# Fitting a nanobody to a Bacillus 3-oxoacyl-ACP synthase

The target is 3-oxoacyl-ACP synthase from the Bacillus cereus group, possibly just one domain of it: MGINELIEEQTKIKRPILTPEEQEIIEKKIIDSYTSESEILLTYFEDGRLLTCYMTVVNMNSLKRSITCTDPYHNKIKINFKDIIHIQ

The starting binder is a 116-residue nanobody: QVQLQESGGGLVQAGGSLRLSCVASGRISPLSTMVWFRQAPGKERKFVAAILLGNPNYAESVKGRFTISRDNAKNTVHLQMNSLKPEDTAVYYCHSQPPWSDDSYWGKGTQVTVSS

The predicted pose of the binder on its target:
């Protein structure tokens, strides 16, 4: 229990820095998912880790700079734009 | 790096109409929120309207009278203002909030004066 937490802290990474070109590609894929209701494979940053999940973009919150997605189990997940790293 | 330039303000009689434009000097992400704010003399800057991906949002005081629109190809945002009231008198500012950073951009403003 405690040693697993210590290992997790020692293996955390910093948020990756995206190029403008990478950002534009992600923007297009988010728009396509939102408008066509299509599933995407999204990688996002959370607490020093990268997580990859199938998601469909269902809403965008302009004031909070975030998207709302649903996973295959119909859970709603809010992800900040700056935490979106890659979309397949 | 992006500069915003408002135009279309002026003096108009109550009940009249004006169309404001805001032109950006560089690329604005289609996922940037474009916002109109206004500031009356001696008052705080207040939200008027916002648009993201064709989805507008309005302050209650302007619903049904104002229409925001965006032309991404021309890097332009418009605010069509109808049924103007003296209470709409203010400097109107264009504002852009890009998705990837906390940075934001403001225009210099355009004066709208509605006479009774």
């Amino acid at each position: 229990m405690g040693i697993n937490e210590l290992i997790e802290e020692q293996t955390k990474i910093k948020r990756p820095i995206l190029t403008p070109e990478e950002q534009e590609i992600i923007e297009k894929k988010i728009i396509d998912s939102y408008t066509s209701e299509s599933e995407i494979l999204l990688t996002y940053f959370e607490d020093g880790r990268l997580l990859t999940c199938y998601m469909t973009v269902v809403n965008m919150n302009s004031l909070k700079r975030s998207i709302t997605c649903t996973d295959p189990y119909h859970n709603k997940i809010k992800i900040n734009f700056k935490d979106i790293i890659h979309i397949q | 790096q992006v500069q915003l330039q408002e135009s279309g303000g002026g003096l108009v009689q109550a009940g009249g109409s004006l169309r404001l434009s805001c032109v950006a000097s560089g690329r604005i992400s289609p996922l940037s929120t474009m916002v109109w704010f206004r500031q009356a003399p001696g008052k705080e800057r207040k939200f008027v309207a916002a648009i993201l991906l064709g989805n507008p949002n309005y302050a209650e005081s302007v619903k049904g009278r104002f229409t925001i629109s965006r032309d991404n190809a021309k890097n332009t945002v418009h605010l069509q203002m109808n049924s103007l009231k003296p209470e709409d008198t203010a400097v109107y500012y264009c504002h852009s909030q890009p998705p990837w950073s906390d940075d934001s951009y403001w225009g210099k403003g355009t004066q709208v004066t509605v006479s009774s």

The target site has a helical face running from Gln23 to Thr35, with Leu18, Phe81, Lys82 and Ile84 nearby, and a stretch from Met60 to Arg65. It mixes oily side chains with charged ones such as Glu24, Glu27 and Arg65. The binder's CDR1 loop starts against the helix, CDR2 around target Met60, and CDR3 between the helix and target Arg65.

Numbering is sequential along each chain, with no antibody scheme. Each candidate changes the parent, the best binder so far. All structures and all effects on binding here are computed, not measured.

## 1. L53I and P99G

Q: Is the L53I/P99G variant predicted to lose affinity?

A: Yes, a loss is predicted. In the parent, Leu53 rests on target Ile31 and Met60, and Pro99 on target Phe81. The candidate has no reliable pose. Glycine may loosen CDR3, or isoleucine's branching may fit poorly. The parent stays.

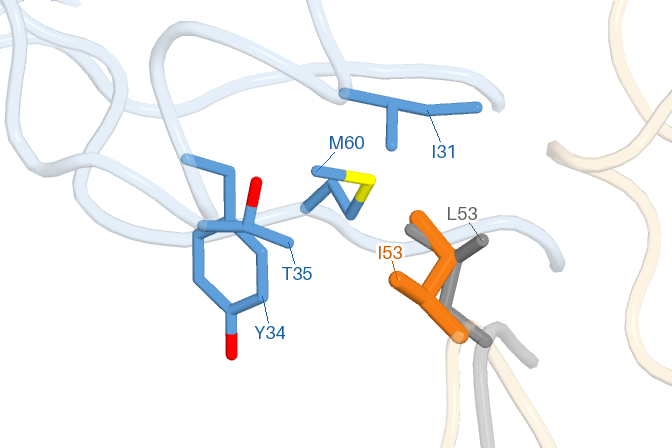
L53I near target Ile31 and Met60, with the old side chain gray, the new one orange and target residues blue. Only one of the repeated predictions is pictured each time, with dashes for its possible hydrogen bonds; the discussion ignores those that don't recur across predictions.

## 2. L53F and S104G

Q: Thinking about L53F with S104G. Worth it?

A: Probably, yes: a gain in binding is predicted. Phe53 keeps leucine's contacts with target Ile31 and Met60 and also reaches Tyr34 and Thr35. Position 104 has no steady contact either way, so the broader ring is the likelier cause. Both changes carry forward.

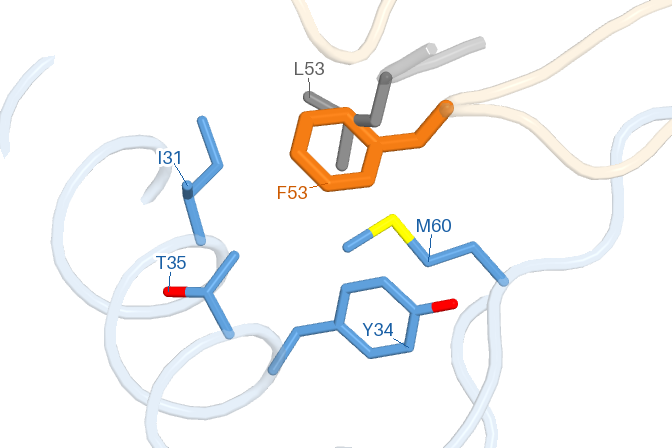
L53F beside target Ile31, Tyr34, Thr35 and Met60.

## 3. P98G and S101T

Q: Is predicted binding diminished by P98G and S101T?

A: No, it comes out about the same. Both positions hydrogen-bond to target Arg65 through the backbone, before and after, which may explain why the side chains matter little here. The parent stays.

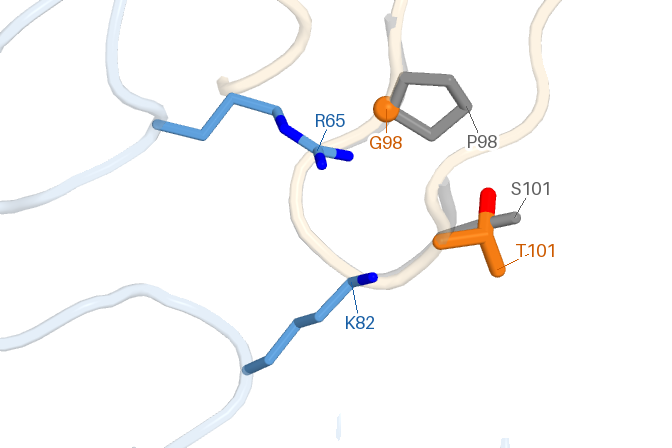
P98G and S101T near target Arg65 and Lys82.

## 4. N55F and N57D

Q: Is N55F with N57D an upgrade?

A: Yes, a predicted upgrade. Asn55 only grazes the target, whereas Phe55 settles against its Tyr34, Asn59 and Met60, plausibly covering more oily surface. Asp57 keeps asparagine's hydrogen bond to target Ser62 and contact with Leu63. Binder Leu52 also gains target Phe81. This becomes the parent.

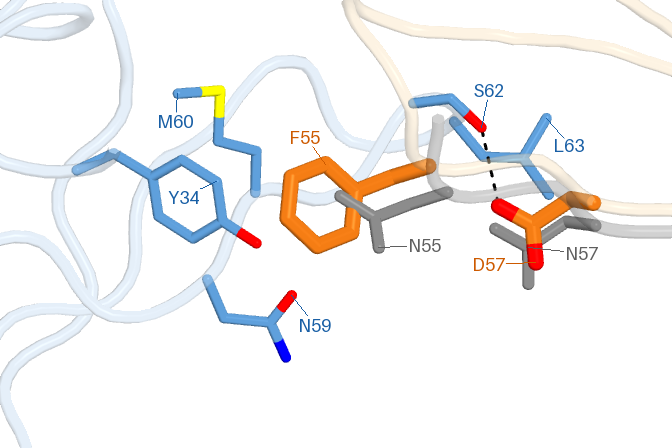
N55F and N57D with target Tyr34, Asn59, Met60, Ser62 and Leu63.

## 5. L31F and W100R

Q: Does the L31F/W100R variant lose affinity in the model?

A: Yes, a great deal. Phe31 keeps leucine's partners. Arg100, however, gives up tryptophan's contacts with target Leu18, Ile26 and Glu27, and instead hydrogen-bonds to the backbone of target Phe81 and Ile84. Binder Pro30 and Phe53 lose helix contacts too. Polar bonds seem a poor trade for that packing, and neither change is kept.

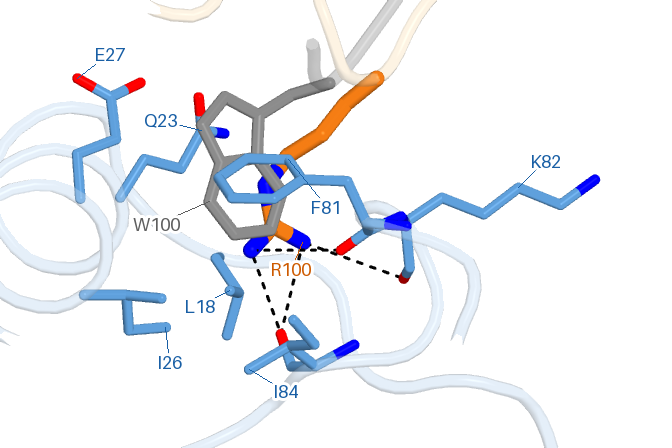
W100R among target Leu18, Ile26, Glu27, Phe81 and Ile84.

## 6. L31K and D102L

Q: Would L31K with D102L be worth making?

A: Probably not; binding is predicted to fall sharply, with no dependable pose. Lys31 puts a charge where leucine meets target Ile30, Ile31, Met60 and Phe81. Leu102 cannot make aspartate's salt bridges to target Arg65 and Lys82. Either could be costly, and the parent stays.

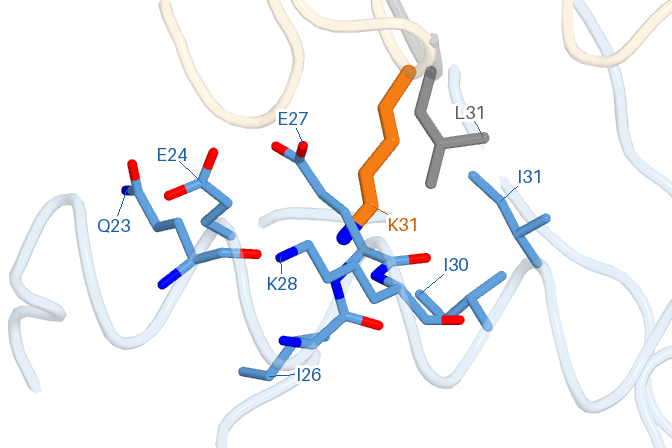
L31K laid onto the parent's pose, near target Glu27, Ile30 and Ile31.

## 7. F53L, F55N and D57E

Q: Is modelled binding diminished by F53L, F55N and D57E?

A: Yes, diminished. Leu53 holds target Tyr34 and Met60 but lets go of Ile31 and Thr35. Asn55 and the longer Glu57 make no lasting contact. This supports the value of the CDR2 rings, though Glu57 may share the blame. The parent stays.

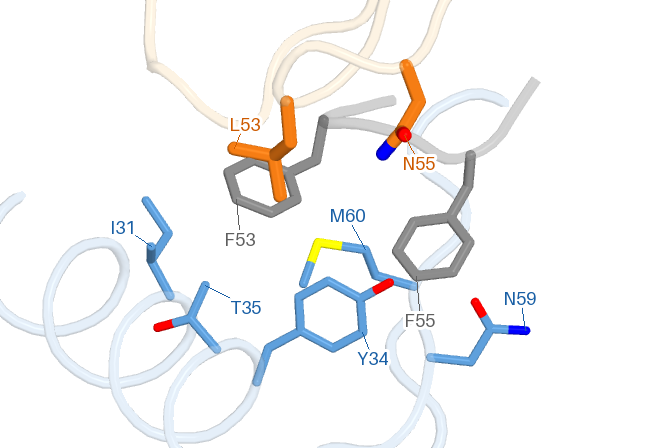
F53L and F55N beside target Ile31, Tyr34, Thr35 and Met60.

## 8. L52F, G54D and S101T

Q: Do L52F, G54D and S101T make an upgrade?

A: Yes, the prediction improves. Phe52 keeps target Met60 and Ser62 but drops Phe81. Asp54, like glycine, has no steady partner, and Thr101 keeps the backbone bond to target Arg65. Elsewhere, binder Arg27 gains a salt bridge to target Glu27, while binder Leu31 and Thr33 lose contacts. These shifts don't clearly explain the gain. All three changes carry forward.

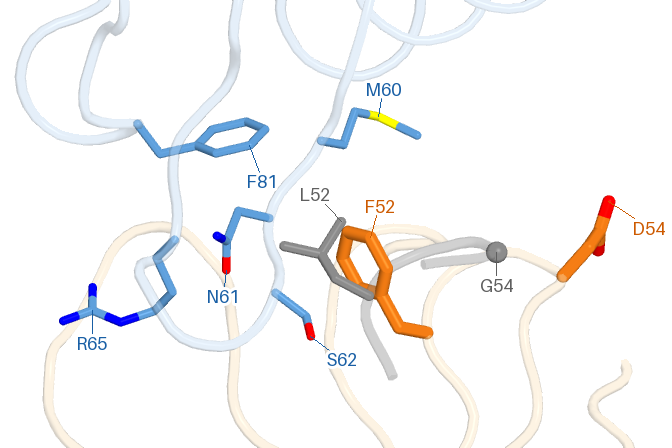
L52F and G54D near target Met60, Ser62 and Phe81.

## 9. F52R and P99F

Q: Is the F52R/P99F variant expected to lose affinity?

A: Yes, a large loss is predicted. Arg52 keeps target Ser62 but leaves Met60. Phe99 adds target Ile30 and stays on Phe81, but binder Leu31 and Trp100 both lose that ring. The newcomer may be crowding them out. The parent stays.

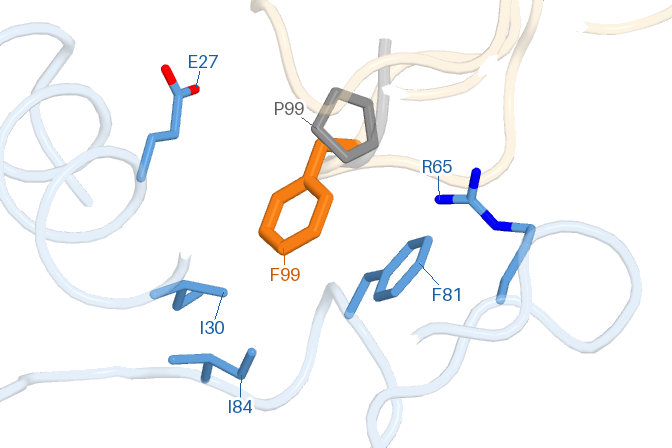
P99F beside target Ile30, Arg65 and Phe81.

## 10. R27A, L31F and T33S

Q: How about R27A, L31F and T33S. Worth it?

A: Probably not; predicted binding falls steeply. Ala27 forfeits arginine's salt bridges to target Glu24 and Glu27. Phe31 trades target Met60 for Ile30, and Ser33 gains a hydrogen bond to the backbone of target Ser62. Lost charge pairing and extra bulk at 31 are both suspects. Nothing is kept.

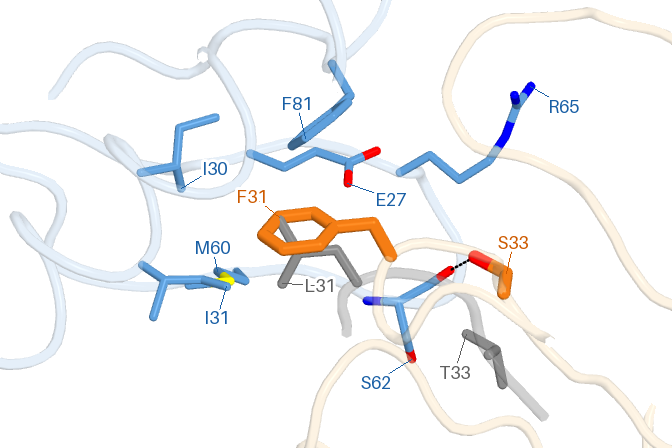
L31F and T33S with target Ile30, Met60, Ser62 and Phe81.

## 11. S29A, P30N and F52I

Q: Do S29A, P30N and F52I diminish predicted binding?

A: Yes, greatly. Ala29 lacks the hydroxyl that bonds to target Glu27, and binder Trp100 loses its own bond to that glutamate. Asn30 adds a backbone bond there and Ile52 adds target Phe81, but apparently neither compensates. The parent stays.

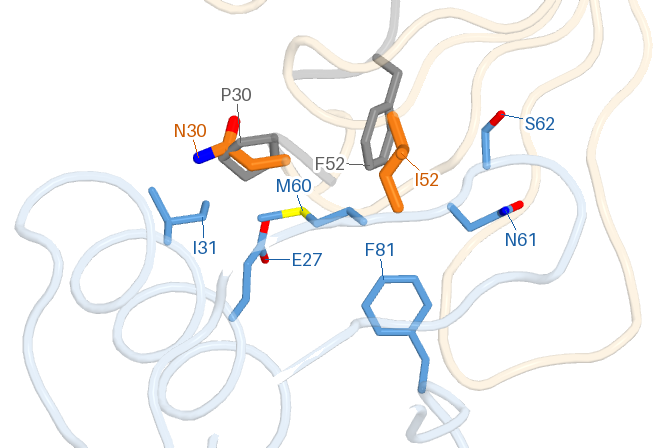
P30N and F52I with target Glu27, Ile31, Met60 and Phe81.

## 12. L31M and W100Q

Q: Is L31M with W100Q an upgrade?

A: No, a major predicted downgrade, with no trustworthy pose. Methionine is oily but more flexible than Leu31. Glutamine probably cannot replace the broad Trp100 ring against target Leu18, Ile26 and Phe81. The parent stays.

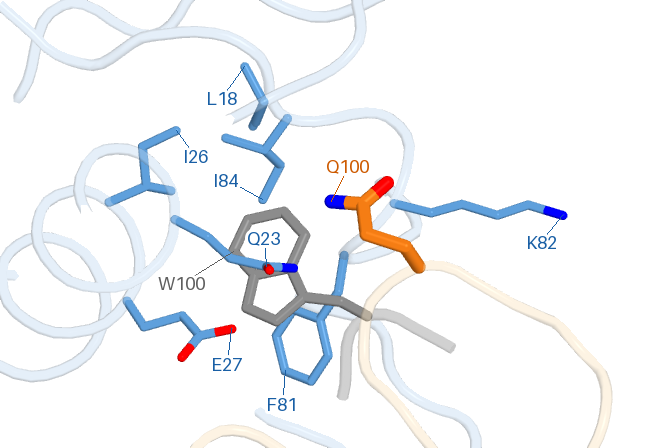
W100Q near target Leu18, Ile26, Glu27 and Phe81.

## 13. D57N and P98D

Q: Does the D57N/P98D variant lose predicted affinity?

A: Yes, heavily. Position 57 has no steady contact before or after. Asp98 gains a backbone bond to target Arg65, but binder Gln97 and Asp102 lose their hold on that arginine. Since glycine at 98 was tolerated earlier, the added charge may be what unsettles the loop. Neither change is kept.

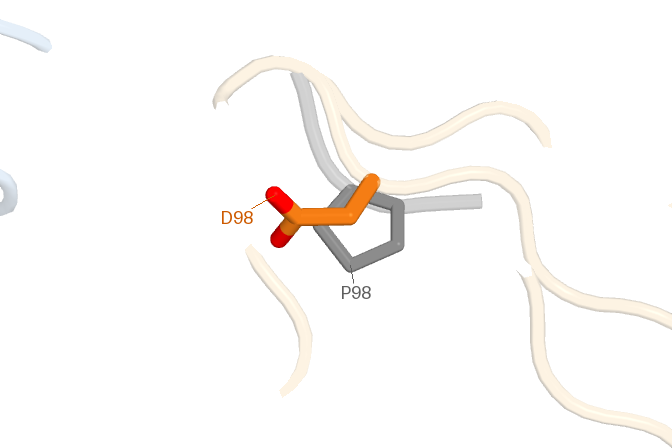
P98D, with no target residue close enough to draw.

## 14. F53Y, P99L and W100F

Q: Considering F53Y, P99L and W100F. Worth a try?

A: Probably not; a large drop in binding is expected. Tyr53 loses target Tyr34 and Thr35. Phe100 no longer reaches target Leu18 and lacks tryptophan's ring NH for bonding to Glu27. Leu99 adds contact with that glutamate. Even similar rings may not be interchangeable here. The parent stays.

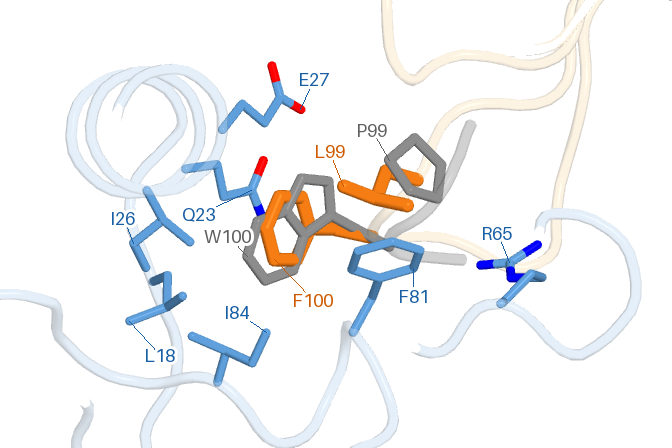
W100F and P99L with target Leu18, Glu27 and Phe81.

## 15. P30I and F55S

Q: Is computed binding diminished with P30I and F55S?

A: Yes, severely. Ile30 meets target Ile31 just as proline does. Ser55 makes no steady contact, but Phe55 only brushes target Tyr34 in this parent. Binder Gln97 slips off target Arg65. These small shifts hardly explain the fall, though proline may brace CDR1. The parent stays.

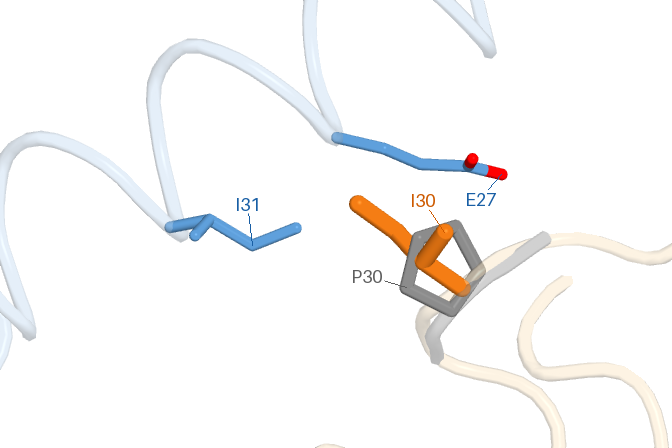
P30I beside target Glu27 and Ile31.

## 16. F53I and P99F

Q: Is F53I with P99F an upgrade?

A: No, a steep predicted downgrade. Ile53 retains only target Met60, abandoning the helix. Phe99 adds target Ile30 and Ile84, but binder Leu31 and Trp100 again lose target Phe81, as in candidate 9. That repetition supports the crowding idea. The parent stays.

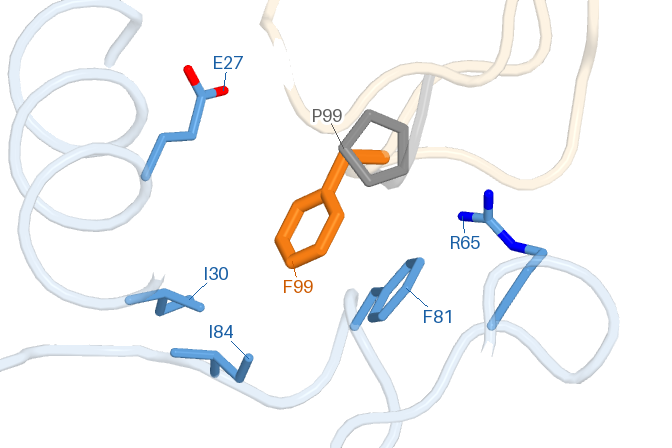
P99F among target Ile30, Phe81 and Ile84.

## 17. F53R and D102P

Q: Is affinity predicted to drop in the F53R/D102P variant?

A: Yes, by a lot. Arg53 keeps target Met60 but loses Ile31, Tyr34 and Thr35. Pro102 only skims target Arg65, where aspartate forms a salt bridge. Both packing and charge pairing suffer, so the parent stays.

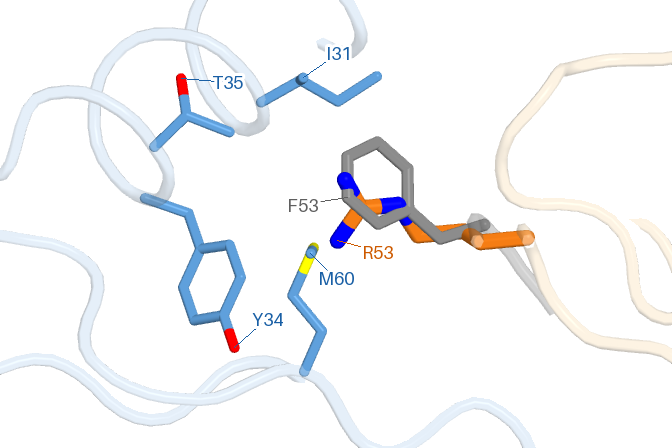
F53R near target Ile31, Tyr34, Thr35 and Met60.

## 18. S29T and F52I

Q: Thinking about S29T with F52I. Worth it?

A: Probably not; binding is predicted to fall a long way. Thr29 preserves the hydrogen bond to target Glu27, and Ile52 adds target Phe81 to Met60 and Ser62. Binder Arg27 stops packing against target Glu24. The contacts explain little, but candidate 11 shares F52I, which casts suspicion on losing the ring. The parent stays.

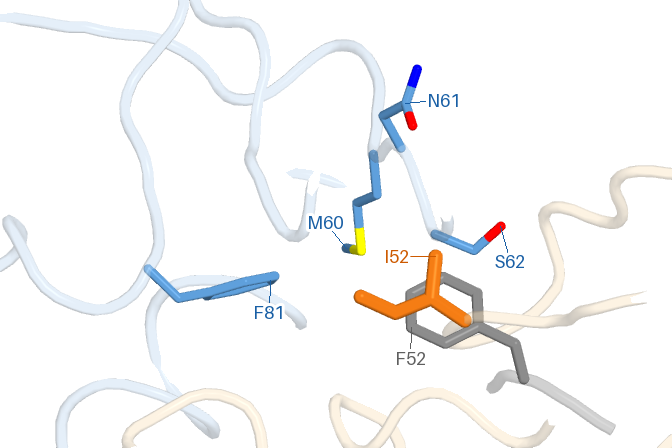
F52I with target Met60, Ser62 and Phe81.

## 19. F52H and W100Y

Q: Do F52H and W100Y diminish binding in the prediction?

A: Yes, drastically, and no convincing pose emerges. Histidine is smaller and more polar than Phe52, perhaps a poor match for target Met60. Tyrosine may not span the surface Trp100 covers, from target Leu18 to Phe81. The parent stays.

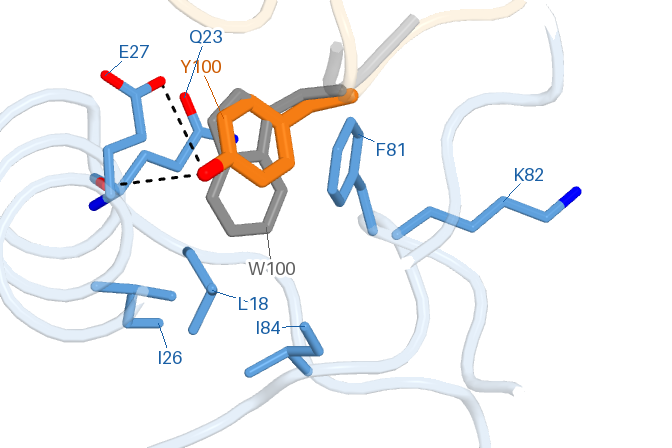
W100Y near target Leu18, Ile26, Glu27 and Phe81.

## What this target wants

The best design is candidate 8, which carries L52F, L53F, G54D, N55F, N57D, S101T and S104G. Its modelled interface is confident, and it is predicted to bind far better than the start.

Its sequence is: QVQLQESGGGLVQAGGSLRLSCVASGRISPLSTMVWFRQAPGKERKFVAAIFFDFPDYAESVKGRFTISRDNAKNTVHLQMNSLKPEDTAVYYCHSQPPWTDDGYWGKGTQVTVSS

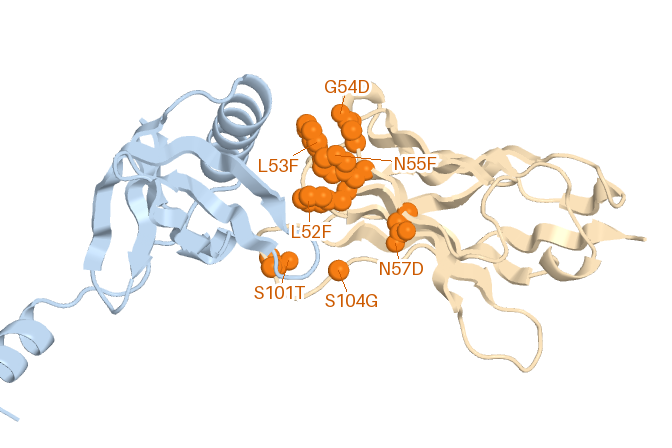
The final complex, with the target pale blue, the binder pale orange and side chains that differ from the start as orange spheres.

Every candidate combines changes, so lessons about single positions are inferences. The predictions favor phenylalanines in CDR2: Phe53 bridging target Ile31, Tyr34, Thr35 and Met60, and Phe52 on target Met60 and Ser62. Phe55 may help, though it makes little contact in the final model.

They also favor binder Leu31, Pro99 and Trp100 together around target Phe81, with the tryptophan stretching to target Leu18 and Ile26 and bonding to Glu27. Binder Pro30 rests on target Ile31.

For polar contacts, they favor a positive Arg27 facing target Glu24 and Glu27, a small hydroxyl at 29, and a negative Asp102 facing target Arg65. Binder position 101 uses its backbone and accepts serine or threonine.

The predictions argue against charges in the oily patches, bulk at 99, aspartate at 98, and replacing Leu31, Phe52, Phe53 or Trp100, even with close relatives.